# Minibinder variants against the Salmonella enterica DUF4222 domain-containing protein

Target sequence: MFSLVQRGQLYADDNGWPVTVYDCSVCRVVCRREDGRLRSVPIREFSHRFERLEHQEYRQIKAEMEQEKHLKTLRALRGSEYEKQSRGFA

Starting binder: SLEALLRARRKALVGIRRAQRGIRRARRAGSPGAPARIARLTIEENYYKRAHRRLNRLILREVLQ

Backbone model:
């Protein structure tokens, strides 16, 4: 049911980003993001803001995050085309 | 903005999974209150599923214009 925060557990942060518990101490949890960056969070904030994930849930969120990268690229390309059109009107 | 839509979609997915987890727990517990709890969580799950679908449509529109 509820368990102590342990190394290797999967969570979603308050923005929905998938993270893995890299280390934990009496007062802090160190999370690893998918980009490899580490983030240290006070245990009270972690318990309040982060949501425990099962492996299948983690994989689904991760797949959506990879899709986000592609969507942002496509939008950026469309934005570049839009700027060229706008300048053409000047 | 696309960033706001993507953030909202992520939160909706987390909401779906939280509701599904609660339903599984209630089914395993089998307590007299489980049917009522499952009904409430199912409504919550469906709300997030609809939001997620709506956000996907909005995201696609934002990307394609």
């Amino acid at each position: 049911m509820f368990s102590l925060v342990q190394r290797g557990q999967l969570y979603a942060d308050d923005n929905g980003w998938p993270v893995t518990v890299y280390d934990c101490s009496v007062c802090r949890v160190v999370c690893r993001r998918e980009d490899g960056r580490l983030r240290s969070v006070p245990i009270r904030e972690f318990s309040h803001r982060f949501e425990r994930l099962e492996h299948q849930e983690y994989r689904q969120i991760k797949a959506e995050m990879e899709q986000e990268k592609h969507l942002k690229t496509l939008r950026a390309l469309r934005g570049s085309e839009y700027e060229k059109q706008s300048r053409g009107f000047a | 903005s696309l960033e706001a839509l993507l953030r909202a979609r992520r939160k909706a997915l987390v909401g779906i999974r939280r509701a599904q987890r609660g339903i599984r727990r209630a089914r395993r517990a089998g307590s007299p209150g489980a049917p009522a709890r499952i009904a409430r969580l199912t409504i919550e799950e469906n709300y997030y599923k609809r939001a997620h679908r709506r956000l996907n449509r909005l995201i696609l529109r934002e990307v394609l214009q």

All structures were predicted, and each effect on binding was judged from the computed interface rather than measured.

## Round 1: N56E

N56E left predicted binding about the same and was not kept. Binder Asn56, on the second helix, had no stable contact with the target. Glutamate placed a negative charge near target Glu64, with no evident penalty.

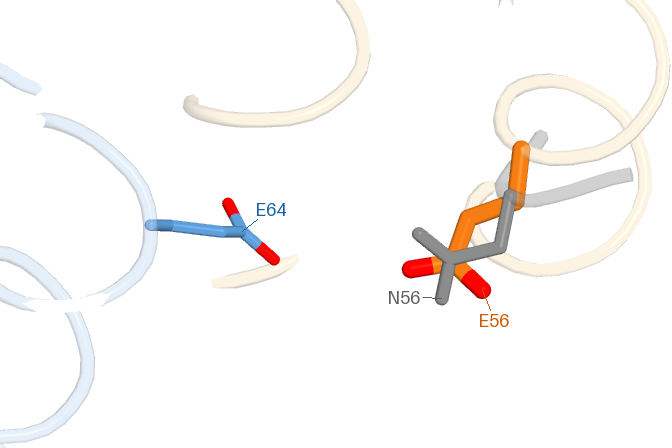
N56E beside target Glu64, with the old side chain gray, the new one orange and target residues blue. Here and below, any dashes link polar atoms that lie close in one sampled model; some don't hold up in repeat predictions, and the text doesn't count them.

## Round 2: R17H

R17H was predicted to boost binding greatly and became the running best. On the binder's first helix, Arg17 had rested against target Glu57 and hydrogen-bonded to Gln60. Histidine preserved both interactions and added packing against Gln60 and Ile61. Its compact, largely neutral ring probably suited this partly nonpolar spot better than a long, charged side chain.

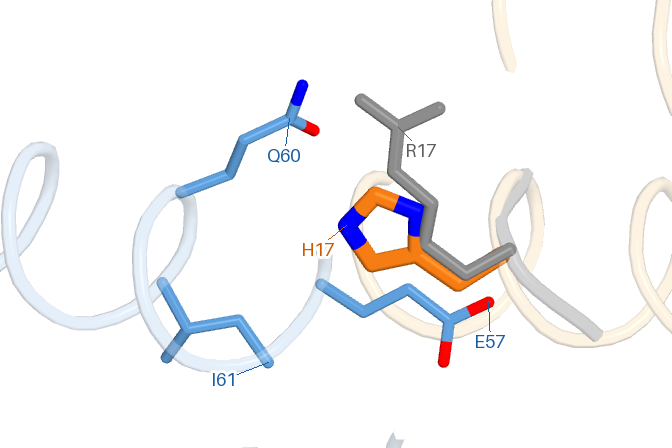
R17H with target Glu57, Gln60 and Ile61.

## Round 3: L6P

The calculation disfavored L6P, which was dropped. Binder Leu6 had lain against target Glu68 and Lys72, whereas proline reached only Glu68. Among other shifts, binder His17 lost its packing against target Gln60 and Ile61. Proline lacks a backbone amide hydrogen and may have distorted the first helix.

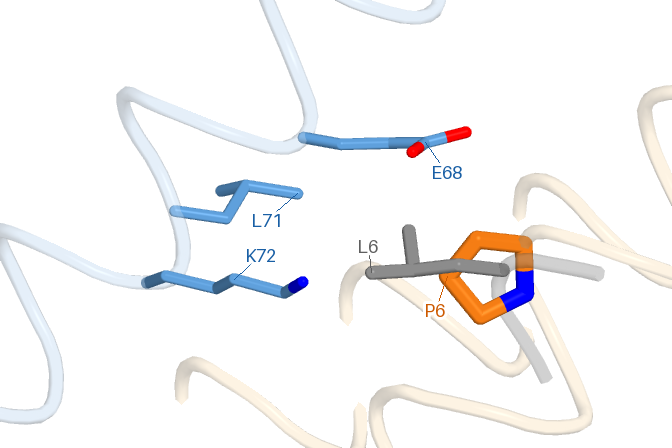
L6P with target Glu68, Leu71 and Lys72.

## Round 4: H17R/R24K/Q65E

H17R/R24K/Q65E was expected to be a much weaker binder and was set aside. Binder Arg17 gave up histidine's packing against target Gln60 and Ile61. Binder Lys24 kept arginine's salt bridge to target Glu54 but lost the one to Glu57, while the previously free terminal residue gained a backbone hydrogen bond to target Arg78. Round 2 suggested that H17R accounted for much of the decline.

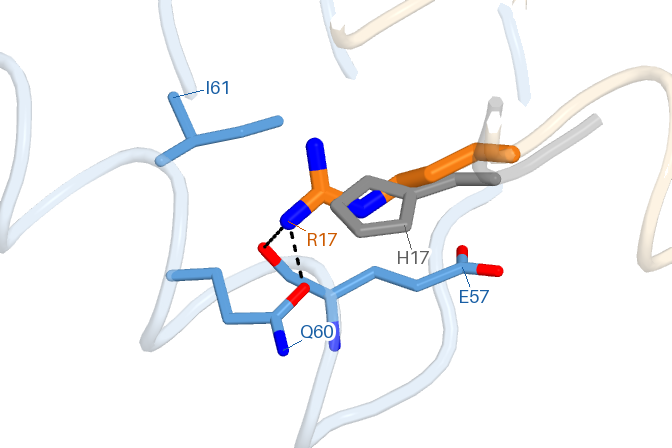
H17R with target Glu57, Gln60 and Ile61.

## Round 5: R7T/V14L/R21N

R7T/V14L/R21N was favored by the calculation and became the running best. Binder Thr7 lost arginine's faint contact with target Asn15, and binder Leu14 settled against target Gly16, which valine had only grazed. Binder Asn21 traded salt bridges with target Glu51 and Glu57 for a hydrogen bond to Glu51, which also paired with binder Arg25. No single change could be credited.

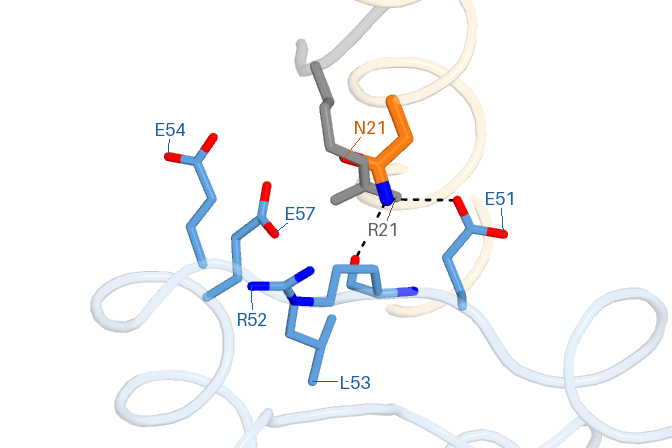
R21N with target Glu51, Arg52 and Glu57.

## Round 6: H17L/N21R

H17L/N21R was predicted to boost binding and was carried forward as the running best. Binder Leu17 retained histidine's packing against target Glu57 and Ile61, though not Leu53. Binder Arg21 regained its salt bridges to target Glu51 and Glu57 but lacked asparagine's hydrogen bond to the Arg52 backbone. Binder Leu14 shifted from target Gly16 to Ala12 and Glu51. Nonpolar packing and charge pairing may both have helped.

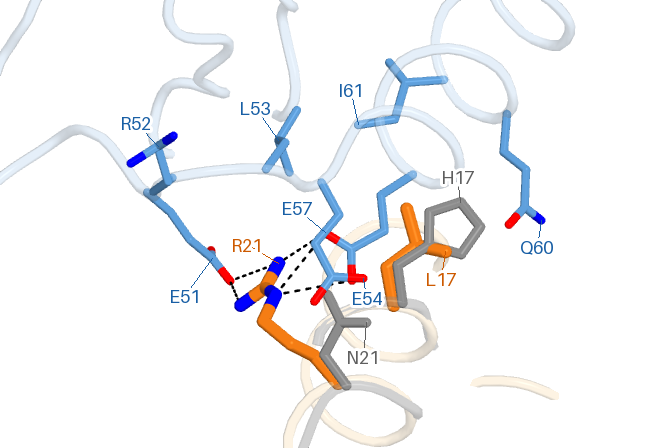
N21R and H17L with target Glu51, Glu57 and Ile61, the old binder superimposed on the new pose.

## Round 7: L14I/V63M/L64D

Predicted binding diminished with L14I/V63M/L64D, so the running best stood. Binder Ile14 contacted target Gly16 and Ile61 instead of Ala12 and Glu51. Binder Met63 reproduced valine's contacts, and Asp64, like leucine, only brushed target Arg78. Contacts lost elsewhere, including binder Leu2 against target Lys72, may have mattered, but the responsible change remained unclear.

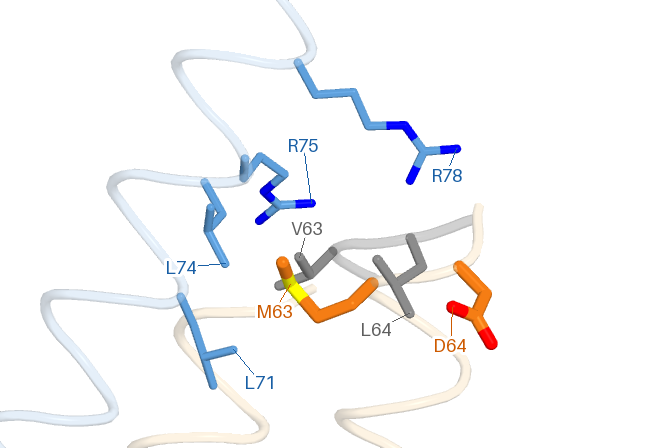
V63M and L64D with target Leu71, Leu74, Arg75 and Arg78.

## Round 8: L14V/L64F

The calculation was indifferent to L14V/L64F, and neither change was kept. The shorter binder Val14 only skimmed target Ala12 and Glu51, while binder Phe64 gained packing against target Leu74. The effects may have cancelled, or both may have been small.

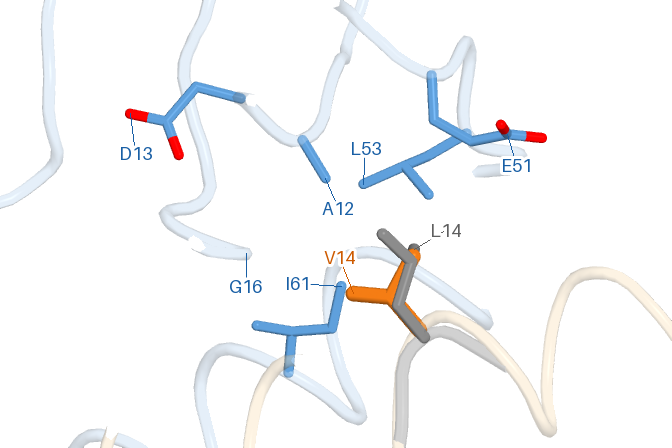
L14V with target Ala12, Gly16, Glu51 and Ile61.

## Round 9: L6F

L6F was expected to bind about as well as the running best and was not adopted. Binder Phe6 added target Leu71 to leucine's contacts with Glu68 and Lys72, but binder Leu2 came away from target Lys72. The ring seemed to fit without net benefit.

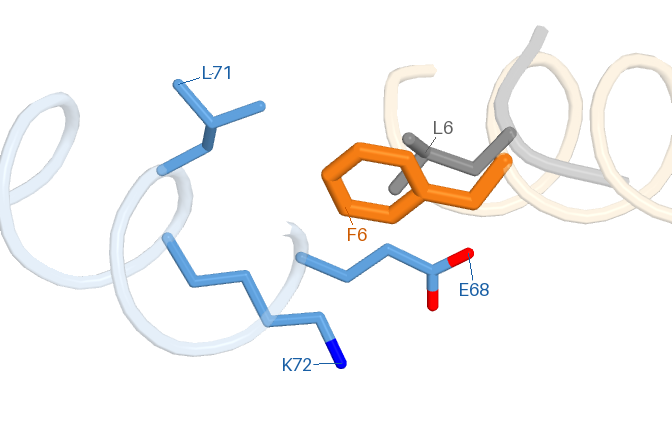
L6F with target Glu68, Leu71 and Lys72.

## Round 10: Q65F

Q65F made little difference to computed binding and was left out. Binder Gln65 had grazed target Arg78, and Phe65 formed a backbone hydrogen bond to it, an interaction that requires no aromatic ring.

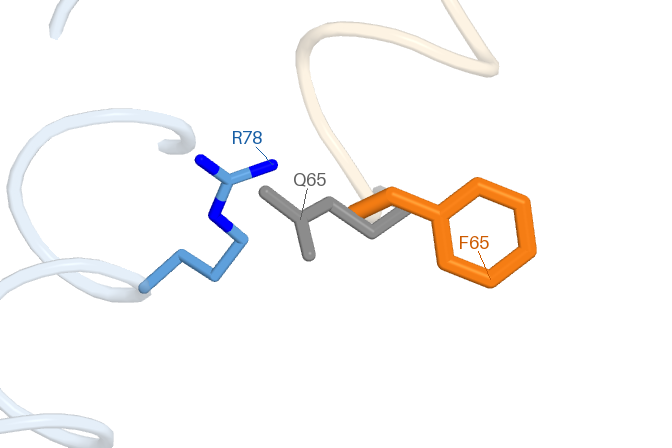
Q65F beside target Arg78.

## Round 11: L60Y

With L60Y, predicted binding held level and the running best stayed. Binder Leu60 had scarcely reached target Leu71. Tyrosine packed against it and hydrogen-bonded to target Gln67, so the contacts did not explain the lack of gain.

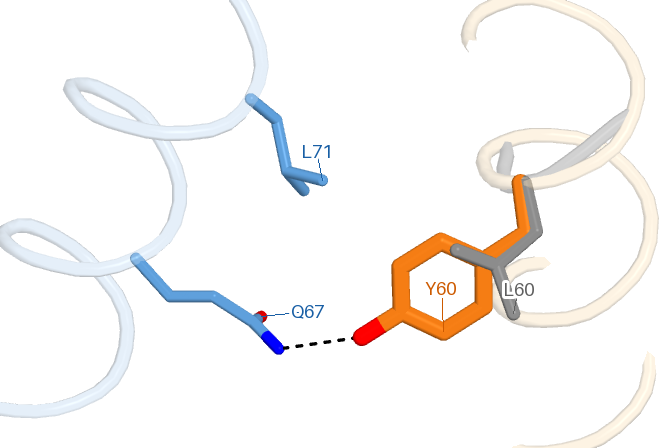
L60Y with target Gln67 and Leu71.

## Round 12: L6F/H52R

L6F/H52R was neither favored nor disfavored by the calculation and was not retained. Binder Phe6 again reached target Leu71, and binder Arg52 replaced histidine's hydrogen bond to target Glu64 with a salt bridge. That glutamate already paired with binder Arg9, perhaps leaving little to gain.

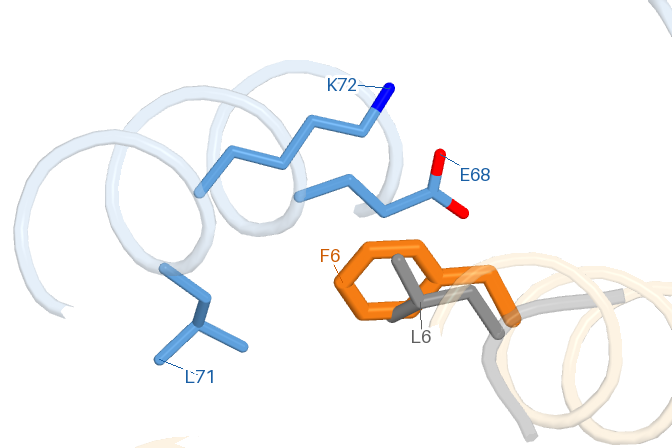
L6F beside target Glu68, Leu71 and Lys72.

## Round 13: R10K/L14I/L17R

R10K/L14I/L17R was predicted to diminish binding sharply and was discarded. Binder Arg10 had hydrogen-bonded to the target's Asn15 backbone, lain against Gly16 and Trp17, and formed a salt bridge with Glu68. Lysine, lacking the broad guanidinium group, kept only the Trp17 contact. Binder Ile14 moved to target Asn15, and binder Arg17 exchanged packing against target Ile61 for a hydrogen bond to Gln60. The losses at positions 10 and 17 were plausible causes, though not separable.

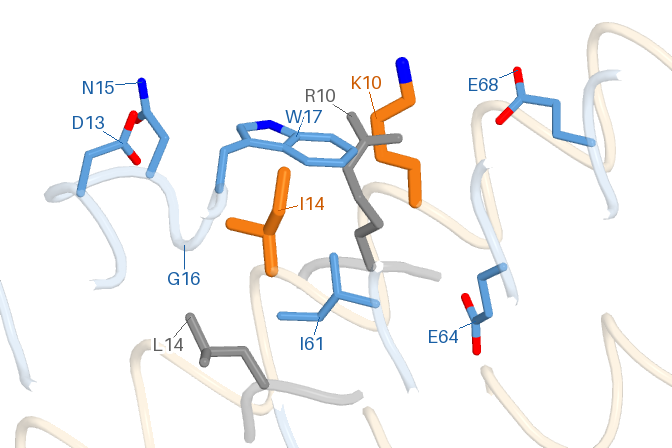
R10K and L14I with target Asn15, Gly16, Trp17 and Glu68.

## Round 14: R9L/R18K

A weaker binder was expected from R9L/R18K, which was dropped. Binder Leu9 still lay against target Glu64 but lost arginine's salt bridge to it and hydrogen bond to Gln67. Binder Lys18 likewise touched target Glu51 without the former salt bridge. Packing alone apparently could not replace these polar interactions.

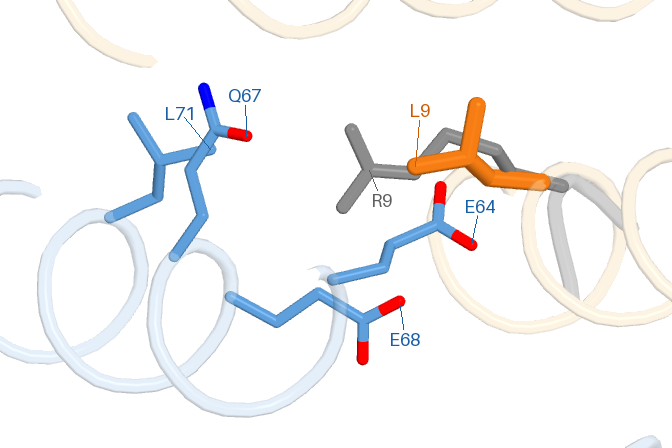
R9L with target Glu64, Gln67 and Glu68.

## Round 15: K11R

K11R was about neutral in the calculation and was not carried forward. Binder Arg11 added a hydrogen bond to lysine's packing against target Asn15. Binder Glu62 meanwhile lost its backbone hydrogen bond to target Arg78, possibly offsetting the gain.

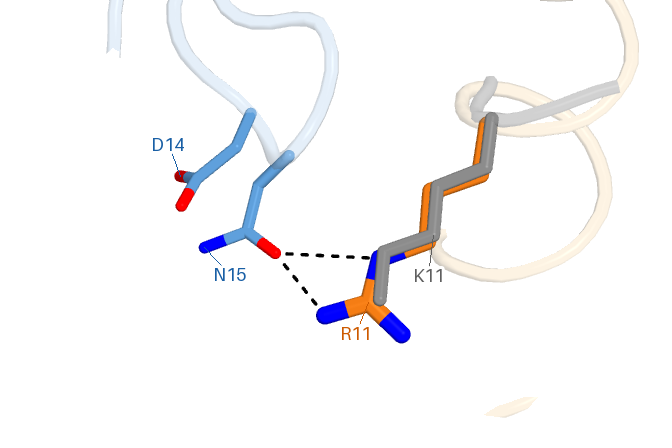
K11R with target Asp14 and Asn15.

## Round 16: L6F/L17K/Q65I

The calculation disfavored L6F/L17K/Q65I, leaving the running best in place. Binder Lys17 hydrogen-bonded to target Gln60 but lost leucine's contact with Ile61. Binder Phe6 reached target Leu71 as before, and binder Ile65 hardly met the target. Since L6F alone had been neutral, the charge at position 17 was the likeliest cause.

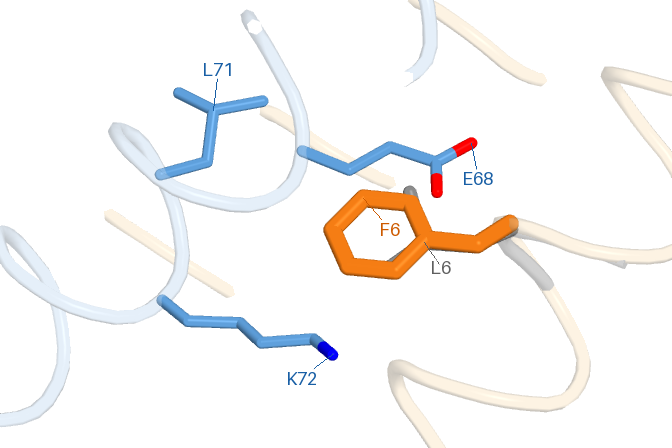
L6F near target Glu68, Leu71 and Lys72.

## Round 17: L2K/R24N

L2K/R24N was expected to be a far weaker binder and was rejected. Binder Lys2 lost leucine's packing against target Lys72 and brought a positive charge close to Arg75, whose salt bridge with binder Glu62 disappeared. Binder Asn24, short and neutral, lost the salt bridges to target Glu54 and Glu57. Poorer charge matching at either end of the helix could have been responsible.

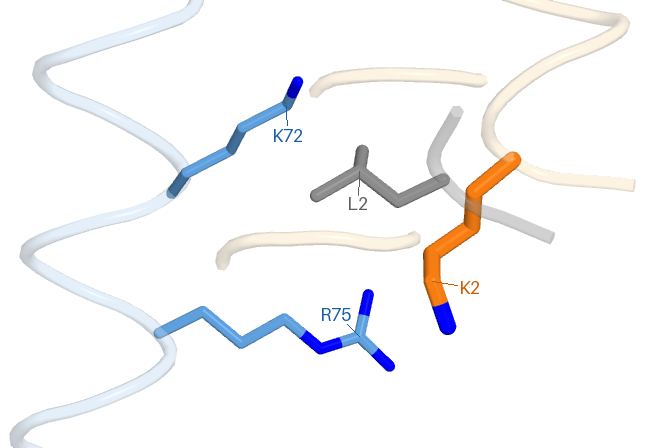
L2K with target Lys72 and Arg75.

## Round 18: L14R

L14R was predicted to diminish binding greatly and was not kept. Where leucine had rested against target Ala12 and Glu51, binder Arg14 hydrogen-bonded to the target backbone at Asp13 and Asp14, touched Gly16 and formed a salt bridge with Glu51. However, binder Arg10 lost its contacts with target Asn15 and Gly16, and binder Lys11 also left Asn15. The new bonds seemingly failed to repay the disruption to these neighbors.

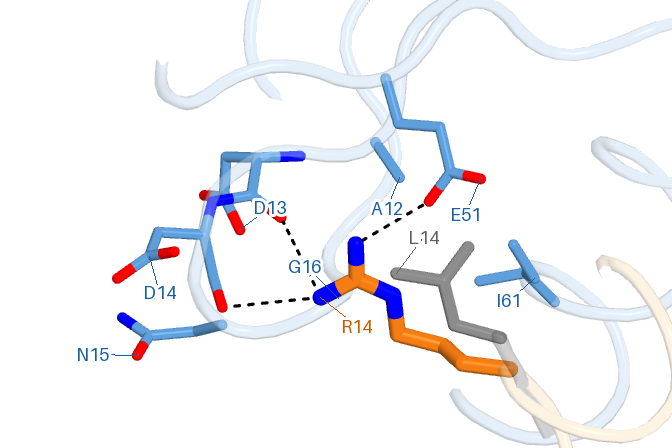
L14R with target Ala12, Asp13, Asp14, Asn15, Gly16 and Glu51.

## The best design: R7T/V14L/R17L

The round 6 design was the best overall and was expected to be a much stronger binder than the start.

Final binder: SLEALLTARRKALLGILRAQRGIRRARRAGSPGAPARIARLTIEENYYKRAHRRLNRLILREVLQ

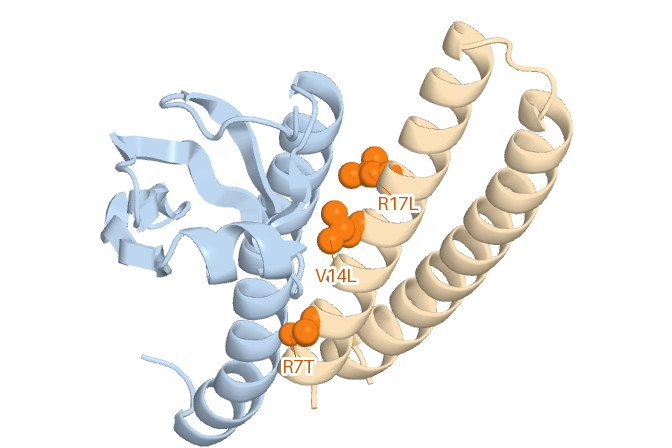
The final complex, with the target pale blue, the binder pale orange and side chains that differ from the start as orange spheres.

## What this target wants from a binder

The predictions favored a first helix that met the target's glutamates with arginines: Arg9 with Glu64, Arg10 with Glu68, Arg18 with Glu51, Arg21 with Glu51 and Glu57, and Arg24 with Glu54 and Glu57. Lysine at binder positions 10, 18 or 24 lost salt bridges, although each was tried only in combination. Position 21 also accepted asparagine in a favored variant.

Between these charges, the calculation preferred uncharged packing. Binder position 17 gave the clearest signal, favoring leucine or histidine against target Ile61. Binder position 14 suited leucine and apparently valine, and position 6 leucine or phenylalanine. Binder Leu2, Leu13 and Val63 supplied further packing, while Glu62 paired with target Arg75. Extra contacts from the second helix and terminus brought no clear predicted gain.

The predictions argued against proline at binder position 6, arginine at 14 and long, positively charged side chains at 17. Less certainly, they also disfavored lysine at position 2, beside target Arg75.